# Designing a minibinder for ribosomal protein bS16

The target is small ribosomal subunit protein bS16 from Spirochaetota.

Target sequence: MSTSMRLKRFGSKKRPYYRIVVMDSRQAPSSKTIDEVGQYHPVENKEKQVIVDAAKVKSWLAKGVQPSATVKQLLNKQGITIDRTVQE

Starting binder: DNEGLYTPERKKFIKKLKKYLKKQIKIMKKKAKKAVKKSKEVKELYEEFYSKFSFAYSILSNKKMDEDDYELAVHLYELGEKIKKKLLKAIAKQ

Modelled complex:
């Protein structure tokens, strides 16, 4: 069983936004959200586009949760270091 | 993620869009080069344009892209196009 950190689309067709969520990566049709750690609002001002709970993100990463490439790039833009060396 | 997201039509569109995004970043960097030093407006518009197009390109380059990722990439491209129009106008004022 693997868990991942990925973006999920919300909002309307005209104004979509995205939540950064932790979920089971193998159950795409019926994936359950385990936790929400942030939001991405691409239409907002630069300073309001990304809302991230850094403590939650770091906690999940330390537990081995795999962020999607999209989430990695988003977190890197916010200065949150992706620590892939945390292993058993 | 869901590999069934890649129809032949979508694969072709992704390939063409990635080439377009990369080329437009190069073109706009060259066009904005002098004006970014003279105008805060041009600098901010270029940074937002680059942010949108580069993020879209990165998402589209991901082998494990899911449908939500793909839709974000397309949306970033559309936003970046709107910003590009404003950027071109701002450059022309210099």
């Amino acid at each position: 069983m693997s868990t991942s950190m990925r973006l999920k689309r919300f909002g309307s067709k005209k104004r979509p936004y995205y939540r950064i969520v932790v979920m089971d990566s193998r159950q795409a049709p019926s994936s359950k959200t385990i936790d929400e750690v942030g939001q991405y609002h691409p239409v907002e001002n630069k300073e309001k586009q990304v809302i991230v709970d850094a403590a939650k993100v770091k906690s999940w990463l330390a537990k081995g949760v795999q962020p999607s490439a999209t989430v990695k790039q988003l977190l890197n833009k916010q200065g949150i270091t992706i620590d892939r060396t945390v292993q058993e | 993620d869901n590999e069934g997201l890649y129809t032949p039509e979508r694969k072709k569109f992704i390939k063409k869009l990635k080439k377009y995004l990369k080329k437009q970043i190069k073109i706009m960097k060259k066009k904005a080069k002098k004006a970014v030093k003279k105008s805060k407006e041009v600098k901010e518009l270029y940074e937002e344009f680059y942010s949108k197009f580069s993020f879209a390109y990165s998402i589209l380059s991901n082998k494990k892209m899911d449908e939500d990722d793909y839709e974000l990439a397309v949306h970033l491209y559309e936003l970046g196009e709107k910003i590009k129009k404003k950027l071109l106008k701002a450059i022309a004022k210099q």

Every structure and outcome here is a computed prediction, untested by experiment.

## Helix 2 and the target's T70 region

We begin with E44D, in the binder's helix 2. This mutant is predicted to engage the target about as strongly as its parent, the starting design. Neither acid keeps a lasting contact with the target, so shortening the side chain has little to disturb. We keep E44.

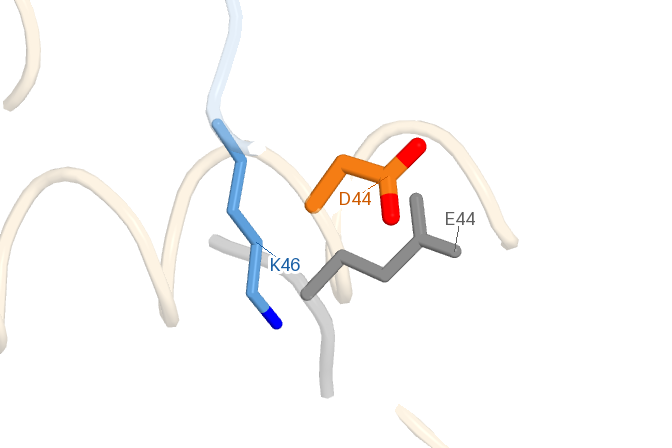
E44D near target K46, with the old side chain in gray, the new one in orange and target residues in blue. Dashes in these pictures mark polar contacts in a single prediction; the text follows the consensus of the predictions, so the two can differ.

Next, in the same helix, is F55Y, and predicted binding strength goes up. The ring still lies against the target's Y40, T70, Q73 and L74, but its new hydroxyl hydrogen-bonds to the T70 backbone. Nearby, binder N62 replaces S58 as the partner of target Q73. The gain probably comes from adding a polar anchor while preserving the packing. This mutant becomes the parent.

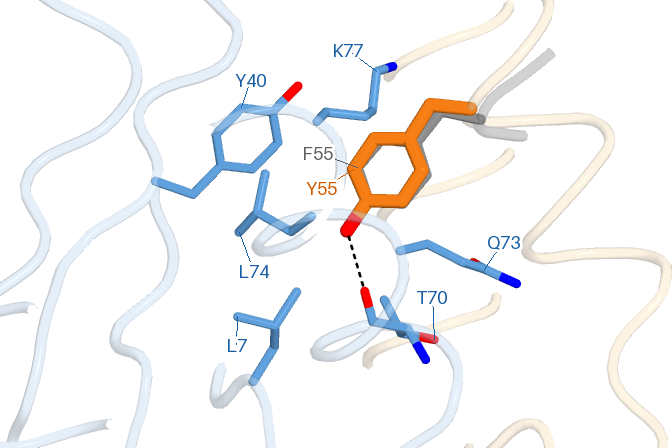
F55Y among target Y40, T70, Q73 and L74.

Now we try E44D on this new parent, and the modelled complex is about as tight as before. Again, neither side chain holds on to the target, and E44 stays.

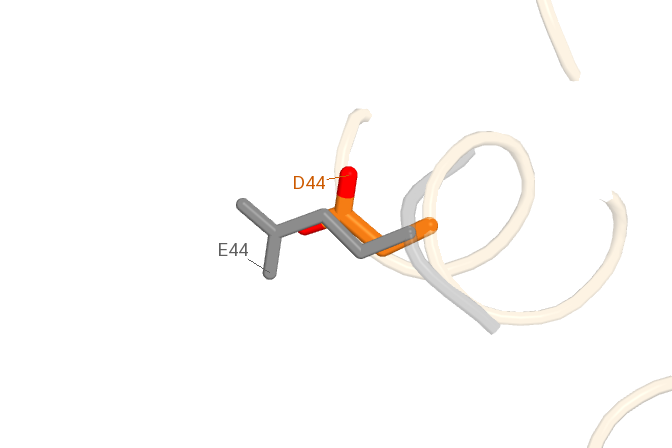
E44D, with no target residue close enough to draw.

## The connecting loop and helix 3

With N62Y, in the loop after helix 2, the binder is expected to engage far less strongly than the parent. The asparagine rests against target A69 and hydrogen-bonds to Q73; with tyrosine, no reliable placement emerges. Perhaps the ring is too bulky for a spot that suits a small amide.

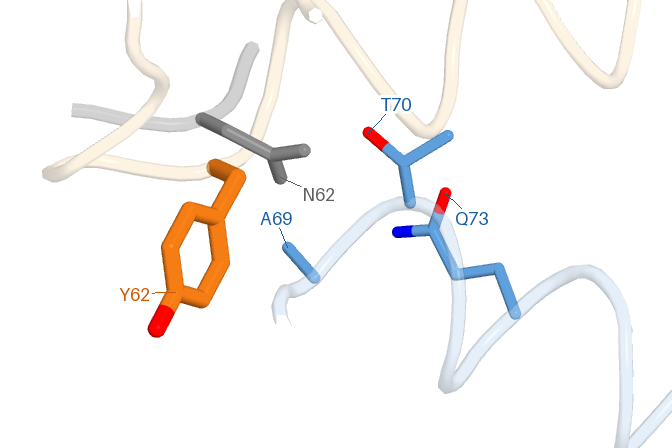
N62Y beside target A69, T70 and Q73.

For D69T, in helix 3, computed binding strength is lower than the parent's. Threonine still touches target T70 but loses the aspartate's hydrogen bond to it. That suggests contact alone is not enough here, and we keep the carboxylate.

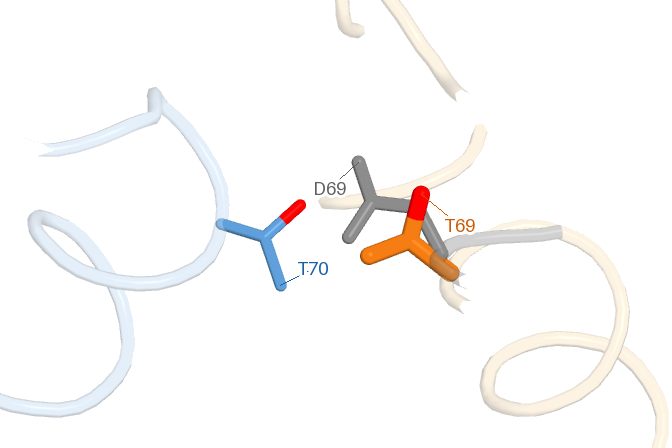
D69T next to target T70.

D66L+L79Y changes the loop and helix 3 together, and is predicted to bind less tightly. Leucine trades a salt bridge with target R6 for simple packing, while tyrosine only grazes target P42 and V43, where L79 sat snugly. Other contacts shuffle: binder K52 gains a hydrogen bond to target Q49, and binder E47 loses its salt bridge to target K46. We cannot divide the blame between the mutations.

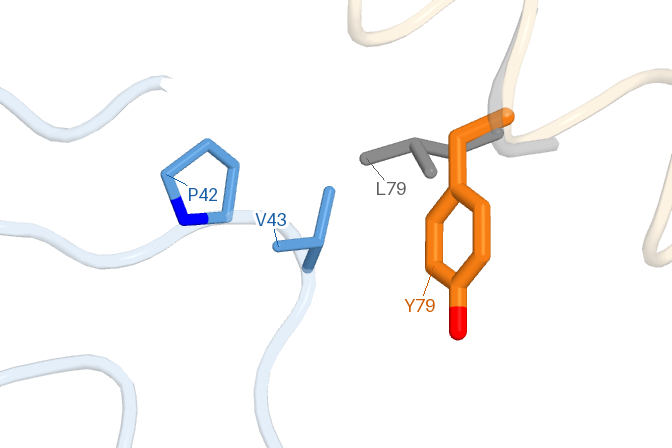
L79Y opposite target P42 and V43.

L76I, also in helix 3, gives far weaker predicted engagement. The parent's leucine leans on target Y40, whereas the mutant cannot be placed with confidence. Isoleucine is just as hydrophobic but branches closer to the backbone, so shape is the likely problem.

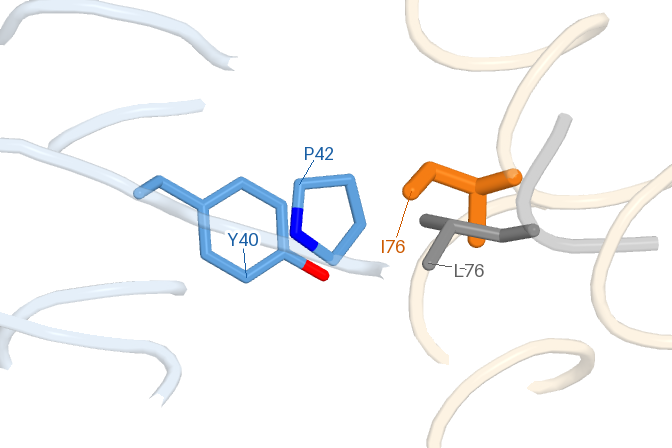
L76I near target Y40 and P42.

One residue back we have H75E, and computed binding strength rises above the parent's. Histidine simply lies against target P16. Glutamate keeps that contact and adds a salt bridge to target R9 and a hydrogen bond to Y18, which the backbone of binder L72 now bonds to as well. An acid appears well matched to this basic, hydrogen-bonding patch. Our parent now carries F55Y+H75E.

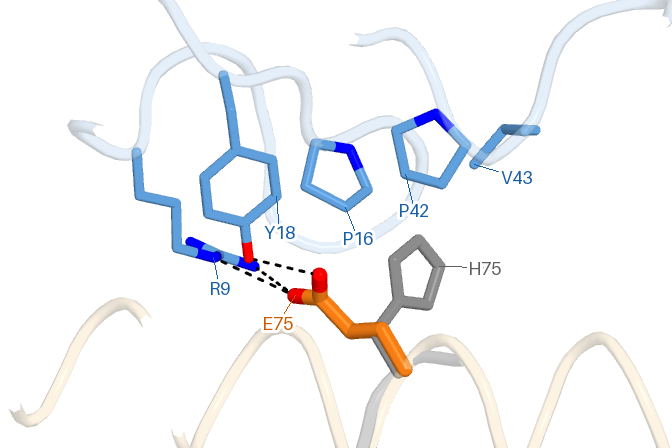
H75E with target R9, P16 and Y18.

## Helix 2, from target Q49 to T70

Back in helix 2, E48I is modelled as binding less tightly than the parent. The glutamate hydrogen-bonds to target Q49, and isoleucine, which has no polar group to offer, finds no stable partner. The lost bond plausibly explains the drop.

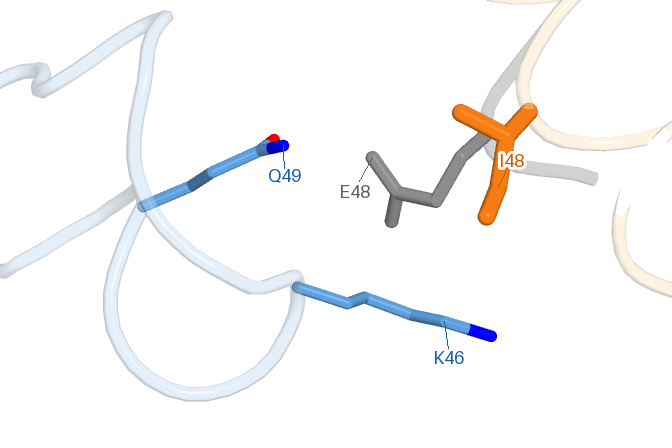
E48I near target K46 and Q49.

The double mutant Y55F+I59L is predicted to engage far less strongly. Phenylalanine keeps the ring contacts but gives up the hydrogen bond to the target's T70 backbone. Leucine touches T70 as isoleucine did, yet binder N62 and D69 lose their packing against target A69 and T70. The missing hydroxyl probably contributes, given what F55Y did earlier, but I59L's own share is unknown.

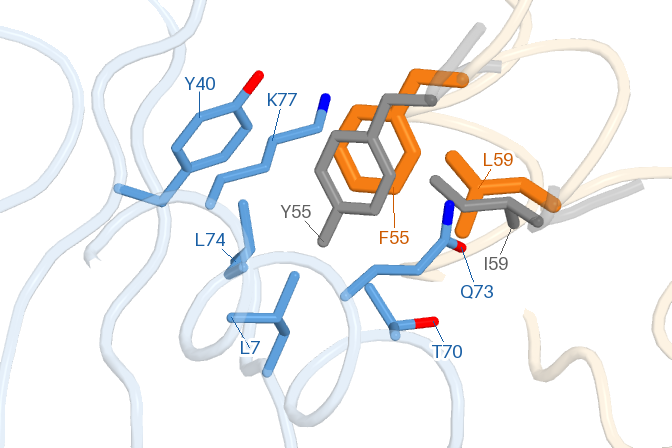
Y55F+I59L, with target Y40, T70, Q73 and L74.

For K52I, also in helix 2, expected binding strength falls far below the parent's, and the mutant has no dependable position on the target. The lysine only brushes target P42 and Q49, so its contacts do not explain a loss this large.

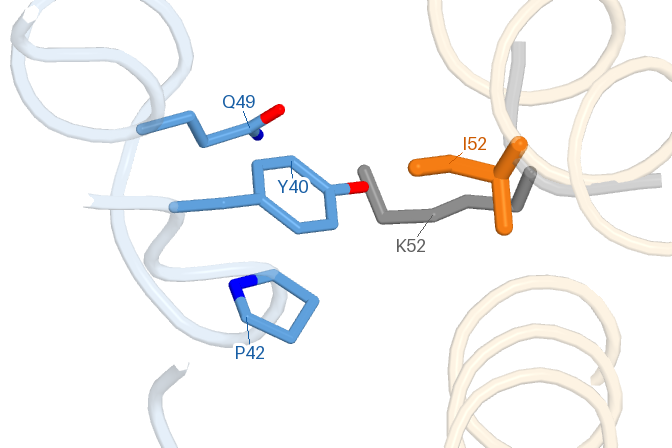
K52I laid onto the parent's pose, near target Y40, P42 and Q49.

Then comes E48I+Y55F, which is predicted to bind less tightly than the parent. This time isoleucine finds target N45, and binder S58 bonds to target Q73, but the hydrogen bonds to Q49 and the T70 backbone are gone. The new contacts apparently do not make up for them, so E48 and Y55 stay.

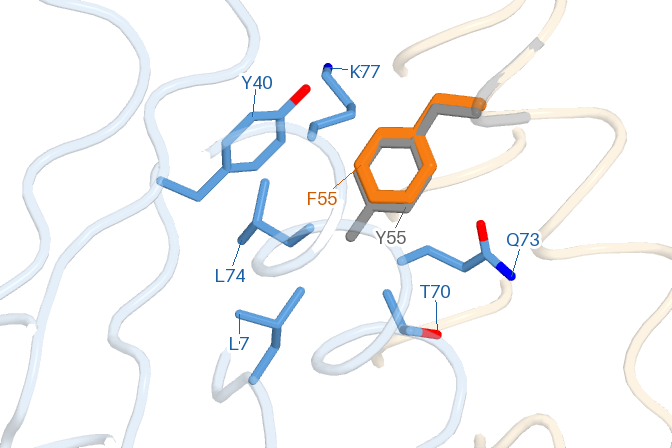
Y55F surrounded by target Y40, T70, Q73 and L74.

## Around target P42, R6 and K77

With L79E, in helix 3, modelled engagement is far weaker, and no trustworthy complex forms. Leucine covers the target's nonpolar P42 and V43. A carboxylate there would probably give up water without gaining a partner.

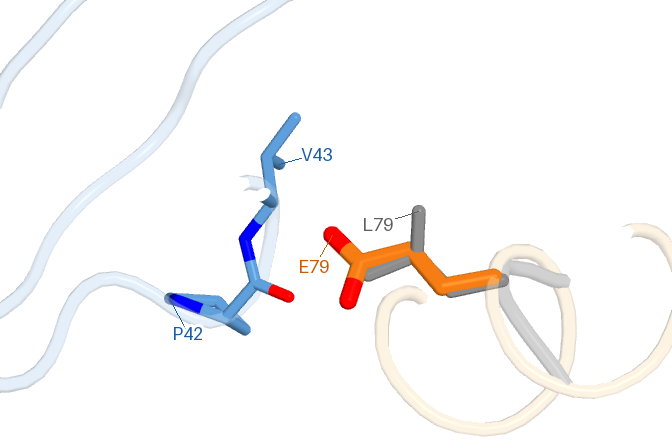
L79E laid onto the parent's pose, facing target P42 and V43.

In the loop, D66Q lowers predicted binding strength. In the current parent, D66 forms its salt bridge with target R26 rather than R6. Neutral glutamine loses that bridge and only skims R6, so it seems to surrender an interaction without supplying a substitute.

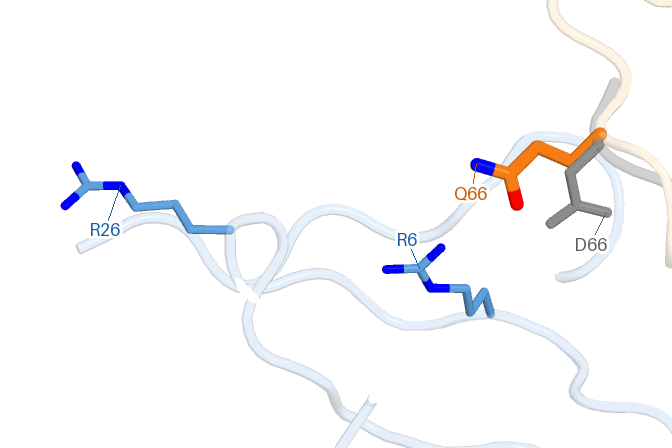
D66Q with target R6 and R26.

S54Y, in helix 2, is expected to bind less tightly than the parent. Serine makes only glancing contact with target K77, and the larger tyrosine keeps no consistent contact at all. The added bulk buys nothing, though so small a change in contacts hardly explains the decline.

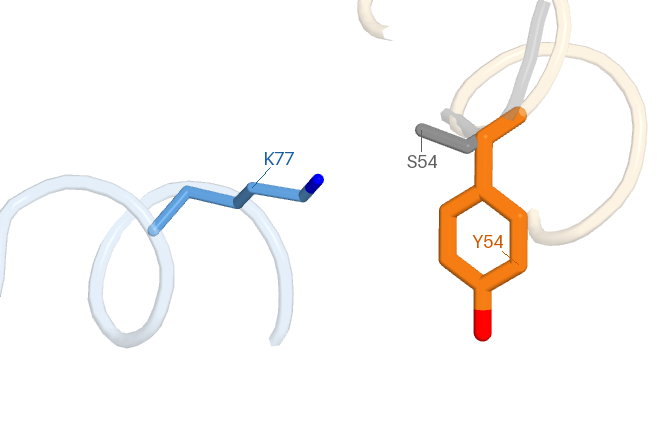
S54Y near target K77.

Returning to helix 3, L79M is predicted to engage less strongly. Methionine meets the same target residues, P42 and V43, so the contacts alone give no reason. Leucine's compact, branched shape may just fit better than a flexible chain.

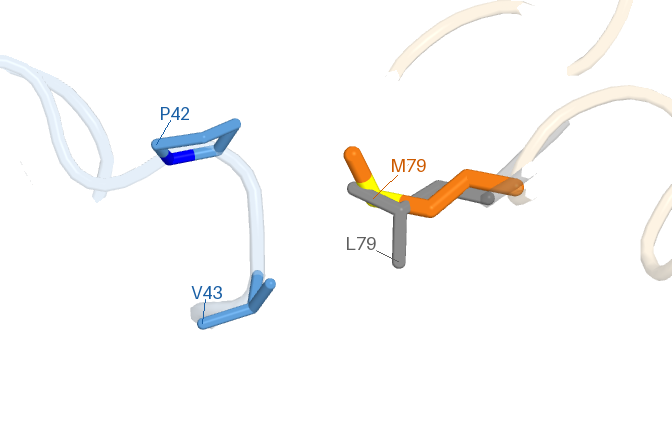
L79M against target P42 and V43.

For K52G+Y55K, both in helix 2, computed binding strength is far below the parent's, and the binder's placement becomes uncertain. Glycine removes light contacts with target P42 and Q49 and can loosen a helix. Lysine replaces the anchoring ring with a positive charge near target K77. Either could be damaging, and this mutant cannot separate them.

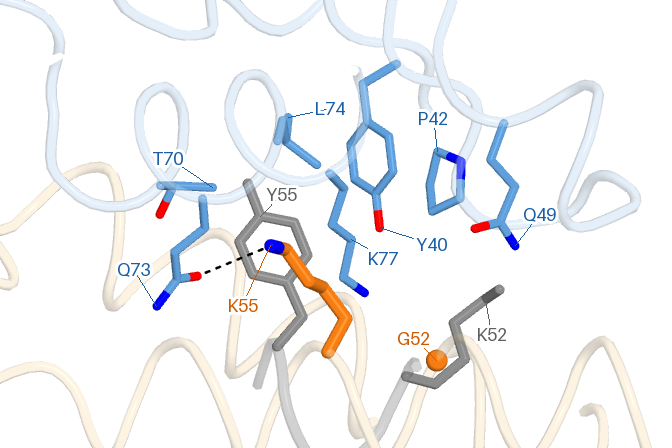
K52G+Y55K, with target Y40, P42, Q49, T70 and K77.

S54E+D66F pairs a helix 2 mutation with one in the loop, and is predicted to bind more tightly than the parent. Glutamate turns serine's faint touch on target K77 into a salt bridge. Phenylalanine gives up the bridge to target R26 and lies against R6, a pairing that suits an aromatic ring and an arginine. Both are plausible gains, but neither is tested alone. We carry both forward.

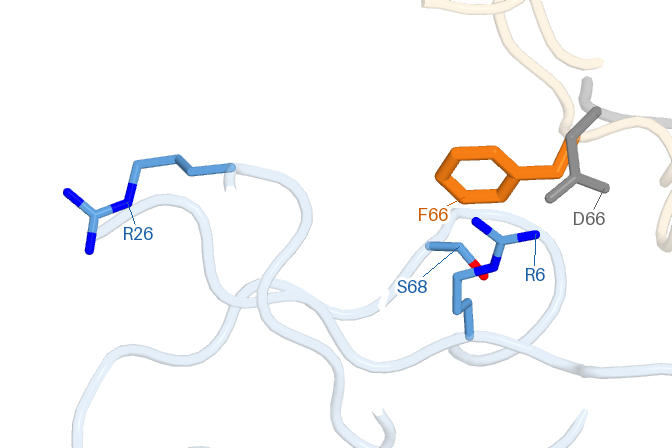
D66F with target R6, R26 and S68.

## The whole interface

The best design overall carries S54E+F55Y+D66F+H75E. It has a confidently modelled interface and is predicted to bind far more strongly than the starting design.

Final binder: DNEGLYTPERKKFIKKLKKYLKKQIKIMKKKAKKAVKKSKEVKELYEEFYSKFEYAYSILSNKKMFEDDYELAVELYELGEKIKKKLLKAIAKQ

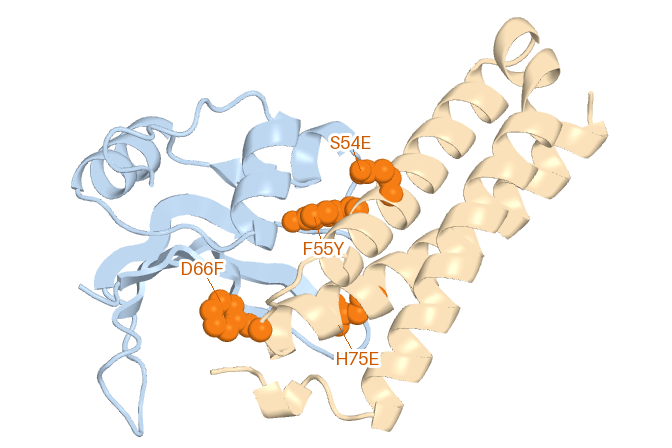
The final complex, with the target in pale blue, the binder in pale orange and the side chains that differ from the start as orange spheres.

So what does bS16 want from a binder? The predictions favor nonpolar packing around its Y40, P42 and T70, held in place by specific polar bonds. At binder position 55 they favor tyrosine, whose ring packs while its hydroxyl reaches the T70 backbone. At 76 and 79 they favor leucine, and even the similar side chains tried there fare worse.

They also favor acids facing the target's basic residues. In the binder, E75 joins E71 at target R9, D68 pairs with R6, and E54 pairs with K77. The support for E54 comes only together with F66, the ring against R6. Binder E48, N62 and D69 are worth keeping for their hydrogen bonds to target Q49, Q73 and T70, as are I59, against T70, and L72, against Y18 and Y40. Position 44 accepts either acid.

The predictions argue against tyrosine at 54 or 62, glutamate at 79, glutamine at 66, and swaps that remove the hydrogen bonds at 48, 55 or 69. They also argue for leaving K52 alone, however little it appears to touch.